The target, a DUF1436 domain-containing protein from Bacillota: MDKEFYTISVYVDKDENLIGIPCGESDKYQIADIDTVFLLNAPYTDKVLENYIEKVINACYTKKHNDNVETSTIERYTKKKGFVNATRDYTMISIVKTKTNYSLMPTFNDYEKGPLAIDDDEHILPLNYQEGEMSEVIRGFIEIYLKANMFYKEKAELEAEKNNKN

The starting design, an 88-residue minibinder: MSAEERLKEVLRRYAEVKAATYDRRRTREELEEIRRLKYEALSLIRELYGEEEYLEAVPPLSGVHADEPLRVGDEVAPIWAFPENLRR

Predicted complex (target, then binder):
């Protein structure tokens, strides 16, 4: 591994289907998403999930980020205008592989700002993690944050509808 | 100790550990302690008050950074550059 950080974004929908997006070099931002997506549909075993995550990580730096576009890969994939709008139906998990470990960080969607980091629930795993360990972390994030995120999205949508009718 | 008294104790300890570690990178051990307290608090809320109150409590117990803008060094970055900025 030549790079210090191999960063991916994993977007999880209400059915637990995954959209994985790797990173690459950016002249503008140093590191940013690349125009590549990897899909995994539920259900998946621990091994299938962990192999999928490694596959997305291994795709990092296979392309450069396109600094000539103002849209993220998730916006282009979902065909929705605006990053916040494109990500409302997903819970995002940030995964970083370094030379010494993996870091898995959940996010929570703010209705106006999009995914926000939940740095007090960051999990650190060794490079030689045992089969099932990474899957357990990811499934734990899904259980807590996907469910809560969908609950808050519904609340925000009901409040927005109420304001339009008044 | 009652579940309500335990929840109060857990929330107090959770707030203390977070405040003591707020302005720096937390160690693995600190992250594990914060997580244990957070999950215990969420579990107690769910037991005492039910599923809706549990779901409502997830964002407040997710920490201060849940409401802060993303940064790249000294600049506010587009949100899709997000994961890199959390590691620096």
């Amino acid at each position: 591994m030549d790079k210090e950080f191999y960063t991916i974004s994993v977007y999880v929908d209400k059915d637990e289907n995954l959209i994985g997006i790797p990173c690459g070099e950016s002249d503008k931002y140093q590191i940013a998403d690349i125009d590549t997506v990897f899909l995994l549909n539920a259900p998946y075993t621990d091994k299938v999930l962990e192999n999928y995550i490694e596959k997305v990580i291994n795709a990092c730096y296979t392309k450069k980020h396109n600094d000539n576009v103002e849209t993220s890969t998730i916006e282009r994939y979902t065909k929705k205008k605006g990053f916040v709008n494109a990500t409302r139906d997903y819970t995002m998990i940030s995964i970083v592989k370094t030379k010494t470990n993996y870091s898995l960080m959940p996010t929570f969607n703010d209705y106006e700002k999009g995914p926000l980091a939940i740095d007090d629930d960051e999990h650190i795993l060794p490079l030689n993690y045992q089969e099932g360990e990474m899957s357990e972390v990811i499934r734990g994030f899904i259980e807590i944050y996907l469910k809560a995120n969908m609950f808050y999205k519904e609340k925000a949508e009901l409040e927005a509808e109420k304001n339009n009718k008044n | 100790m009652s579940a309500e008294e335990r929840l109060k104790e857990v929330l107090r300890r959770y707030a203390e550990v977070k405040a003591a570690t707020y302005d720096r990178r937390r160690t693995r051990e600190e992250l594990e302690e914060i997580r244990r307290l957070k999950y215990e608090a969420l579990s107690l809320i769910r037991e005492l008050y039910g599923e809706e109150e549990y779901l409502e409590a997830v964002p407040p117990l997710s920490g201060v950074h849940a409401d802060e803008p993303l940064r790249v060094g000294d600049e506010v970055a587009p949100i899709w550059a997000f994961p890199e900025n959390l590691r620096r």

The site had two main parts. An acidic target loop, D119 to E122, faced basic side chains around the binder's second helix, while a largely hydrophobic surface including F108, I118, I144, Y145, A148, F151 and Y152 received its third helix. Below, residues numbered above 88 are the target's and the rest are the binder's. Structures and effects on binding were computed, not measured, with each verdict reflecting how a predicted interface was rated. Each mutant was compared with the template, the best design up to that point.

V58Y+R87E altered a valine lying against I144, Y145 and A148 and an arginine hydrogen-bonded to S94 and S103. The modelled interface deteriorated severely, and no reliable pose emerged. Tyrosine may have been too large, although the charge reversal could also have been responsible.

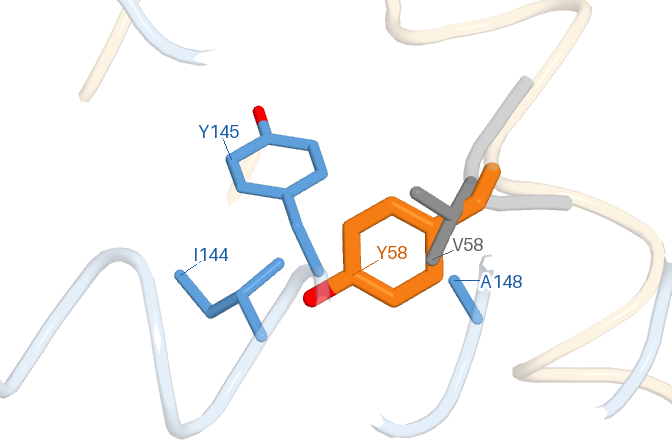
V58Y beside I144, Y145 and A148, with the old side chain gray, the new one orange and target residues blue. Here and below, any dashes link polar atoms that lie close in one sampled model; the text counts only contacts that most of the models share.

H65Y replaced a loop histidine that only grazed L116 and A117. The mutant was a better predicted binder and became the template. Y65 packed against F108, D110 and Y152 and hydrogen-bonded to D110, while the binder shifted and lost some contacts around its fourth helix. The phenol probably suited a patch offering both aromatic neighbors and a carboxylate.

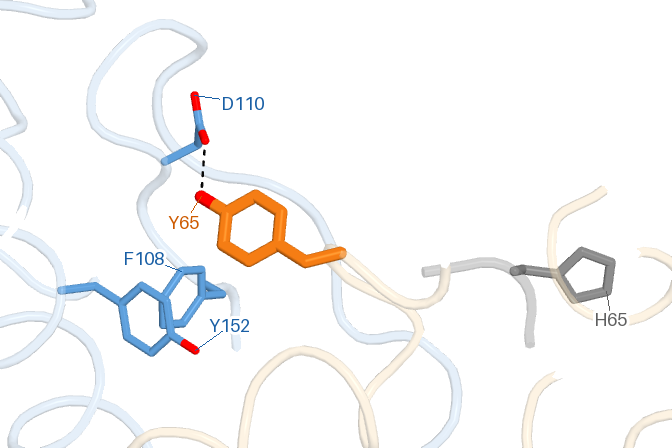
H65Y with F108, D110 and Y152, the old binder laid onto the new pose.

In L55D+S62V, the leucine had rested on K147, A148 and F151, and the serine on I118. This mutant scored far below the template and could not be placed with confidence. Burying a charge against a hydrophobic surface was a plausible cause, but the valine's share was unresolved.

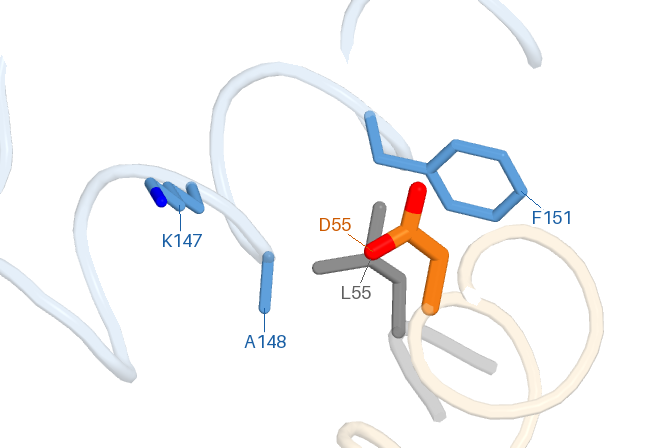
L55D laid onto the earlier pose, near K147, A148 and F151.

L55S changed that same leucine alone and was predicted to be damaging. Serine kept only the contact with F151, and a new E51 salt bridge to K147 did not compensate. The position appeared to need a sizeable nonpolar side chain.

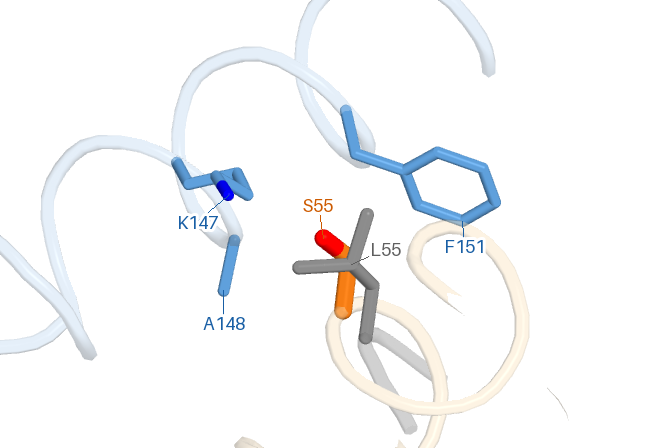
L55S with K147, A148 and F151.

R28Y+V58L exchanged an arginine at the fringe of I124 and the valine seated among I144, Y145 and A148. It came out far behind in the prediction. Y28 remained peripheral, L58 retained only I144, and in the shifted pose Y65 lost its F108 packing and D110 hydrogen bond. Both mutants at position 58 suggested little room beyond valine, though neither isolated it.

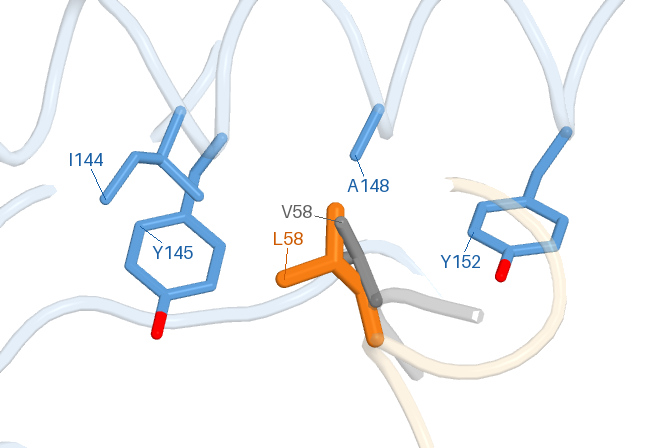
V58L among I144, Y145, A148 and Y152.

Y14R+E56L replaced a tyrosine that now just brushed D120 and a glutamate that lay on F151, made a backbone hydrogen bond to Y152 and paired with K155. The modelled interface improved, and both substitutions were carried forward. L56 kept the F151 and Y152 contacts without the salt bridge, R14 stayed marginal, and K18 lost its bridge to D120. Leucine may have better matched its aromatic surroundings, but the credit could not be divided.

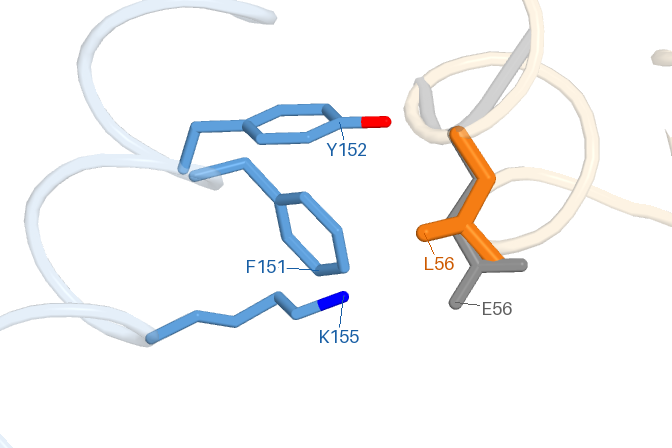
E56L beside F151, Y152 and K155.

R28P+V64I involved the arginine near I124 and a loop valine touching F108. The pair was predicted to be tolerated, without advantage, and was not retained. I64 added L116, R14 bridged to D120, and P28 had no steady partner. The extra contacts either mattered little or were offset by the proline.

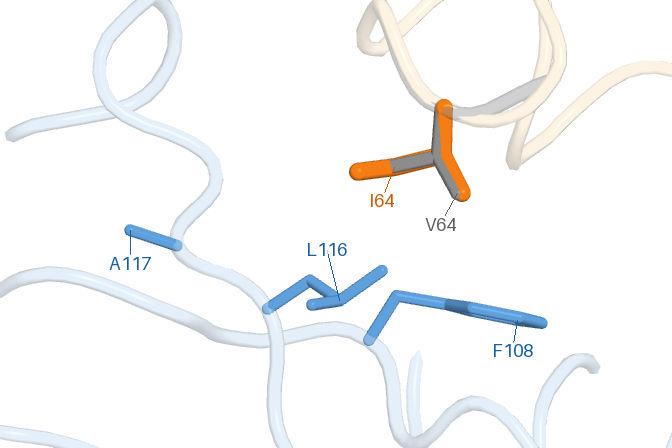
V64I with F108, L116 and A117.

Y39N+L56F removed a tyrosine that hydrogen-bonded to D121 and lay against it and I144, along with the leucine on F151. The result was a poorer predicted binder. F56 gained packing on Y152, but N39 scarcely reached I144, and K38 lost its bridge to D120. Asparagine was perhaps too short to stand in for tyrosine.

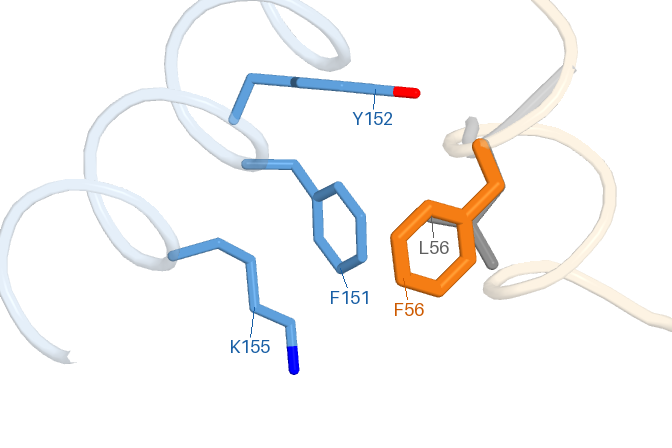
L56F beside F151, Y152 and K155.

Before R35S+E51W, the arginine had paired with D121, leaned on H123 and hydrogen-bonded to the E122 backbone, whereas the glutamate hardly met K147. The mutant scored below the template. S35 offered only a hydrogen bond to D121, and W51 stayed peripheral, so loss of the arginine's network seemed the likelier cause.

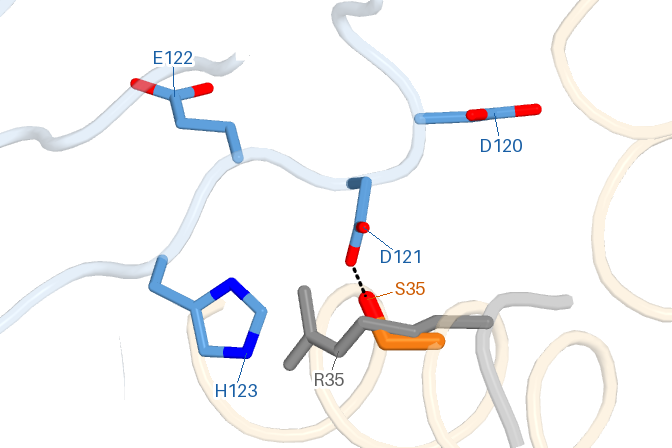
R35S with D120, D121, E122 and H123.

Y39R+L56P changed the tyrosine spanning D121 and I144 and the leucine contacting F151 and Y152. It was predicted to be highly damaging, leaving no dependable pose. Proline, which lacks a backbone amide hydrogen, may have disrupted the third helix.

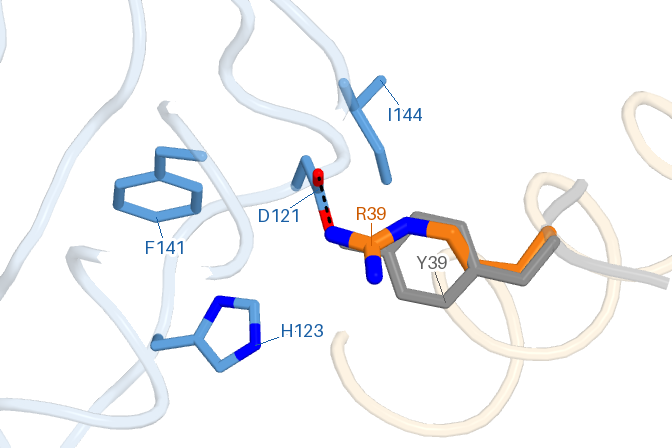
Y39R near D121, H123, F141 and I144.

Y39R+P59A repeated that tyrosine substitution and replaced a proline resting on F108 and Y152. It scored about level with the template, which was kept. R39 formed a salt bridge with D121 and still touched I144, while A59 preserved both aromatic contacts. Arginine thus seemed acceptable, pointing to L56P as the preceding mutant's problem.

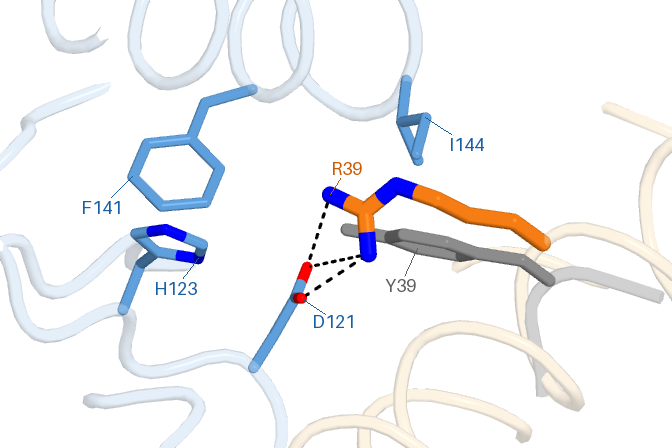
Y39R with D121, H123, F141 and I144 around it.

E51S+S62Q altered the glutamate at the edge of K147 and the serine on I118. The mutant fell far behind in the prediction, with no trustworthy placement. Since E51 had little contact, crowding at position 62 was the simpler inference, and the earlier mutant containing S62V was consistent with it.

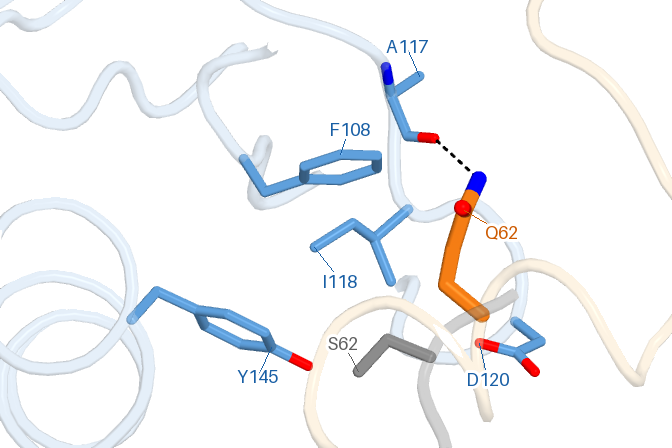
S62Q among F108, A117, I118, D120 and Y145.

K38L+Y39R replaced a lysine that bridged to D120 and D121 and hydrogen-bonded to Y145, together with the tyrosine on D121 and I144. The modelled interface deteriorated sharply. R39 made the same contacts as before, but L38 merely lay against D121, and the pose moved. Given the earlier tolerance of R39, the likely cause was leaving the acidic loop without the lysine's charge.

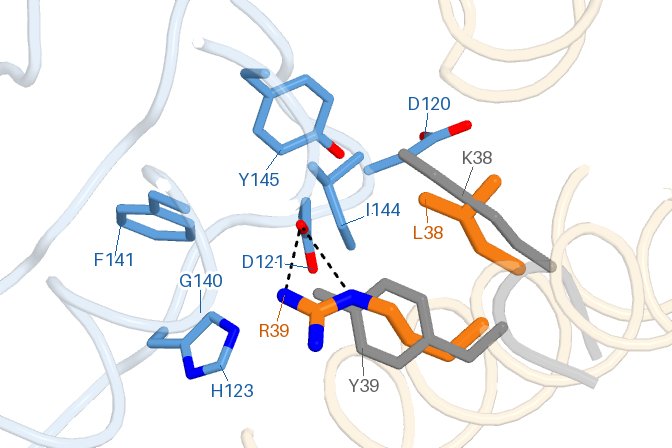
K38L+Y39R with D120, D121, I144 and Y145.

L61P changed a third-helix leucine that only skimmed D120. It gave a much poorer predicted binder. P61 had no stable target contact, the binder shifted, and S62 left I118. Distortion of the helix probably mattered more than the lost side chain.

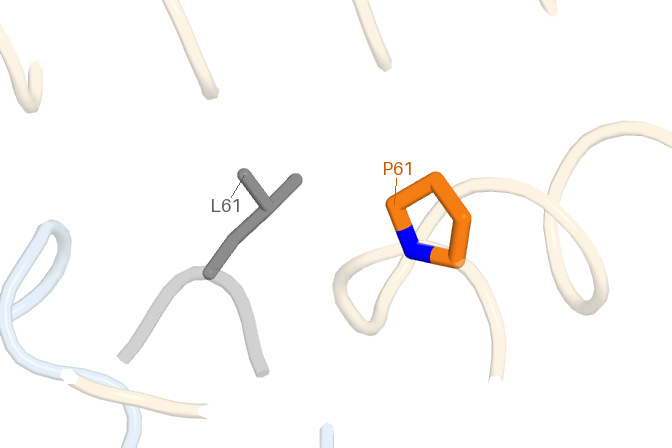
L61P, with the old binder laid onto the new pose and no target residue close enough to draw.

P60V+V64I replaced a proline barely in reach of Y152 and the valine on F108. This mutant came out ahead in the prediction and became the template. I64 covered F108, L116 and I118, R14 bridged to D120, and V60 had no lasting contact. Because V64I had brought no gain alongside R28P, removing P60 may have helped the helix and loop settle, although neither substitution was tested alone.

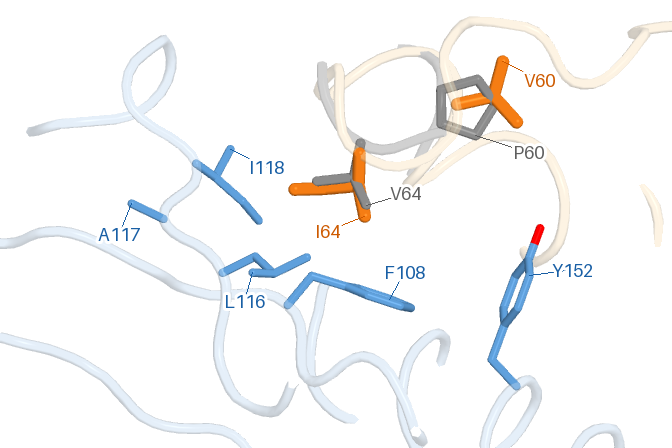
P60V+V64I with F108, L116, A117, I118 and Y152.

R14F+L61V exchanged the arginine now paired with D120 and the leucine skirting the same aspartate. The combination was predicted to be advantageous and was adopted. Neither new residue did more than graze D120, but K18 regained its salt bridge there, and L31 and I34 packed against it. The direct contacts did not explain the gain, which may have been indirect.

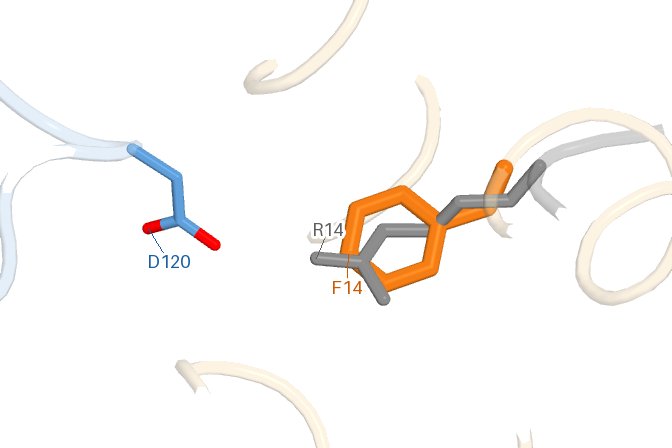
R14F beside D120.

I64W enlarged the isoleucine lying across F108, L116 and I118. It scored far below the template. Tryptophan kept F108 and L116 but lost I118, and the displaced binder gave up Y65 packing on F108 and the R35 bridge to D121. The indole was presumably too bulky.

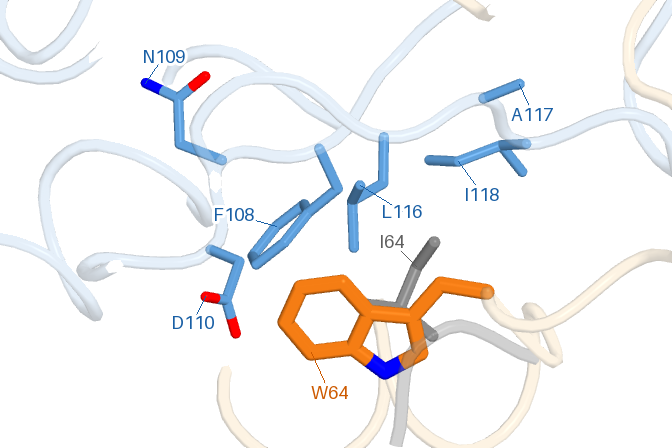
I64W among F108, D110, L116 and I118.

The best design carried Y14F+E56L+P60V+L61V+V64I+H65Y relative to the start, and was a far better predicted binder with a confidently modelled interface.

Its sequence: MSAEERLKEVLRRFAEVKAATYDRRRTREELEEIRRLKYEALSLIRELYGEEEYLLAVPVVSGIYADEPLRVGDEVAPIWAFPENLRR

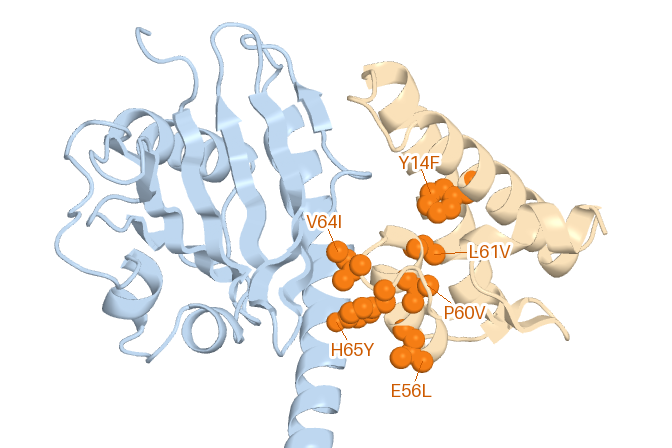
The whole final complex, with the target pale blue, the binder pale orange and side chains that differ from the start as orange spheres.

At the target's acidic loop, the predictions favored long, positive side chains at binder positions 35 and 38, supported by K18, and a residue at 39 able to reach both D121 and I144, either tyrosine or apparently arginine. On the hydrophobic surface they favored leucine at 55, compact residues at 58 and 62, a medium aliphatic side chain at 64, and tyrosine at 65 to join aromatic packing with a hydrogen bond to D110. L56, F14, V60 and V61 belonged to favorable pairs, with their individual value unresolved. The predictions argued against small polar or acidic residues at 55, tryptophan at 64 and proline at 61. On the less direct evidence of paired substitutions, they also disfavored proline at 56, extra bulk at 58 or 62, and loss of the positive charge at 35 or 38.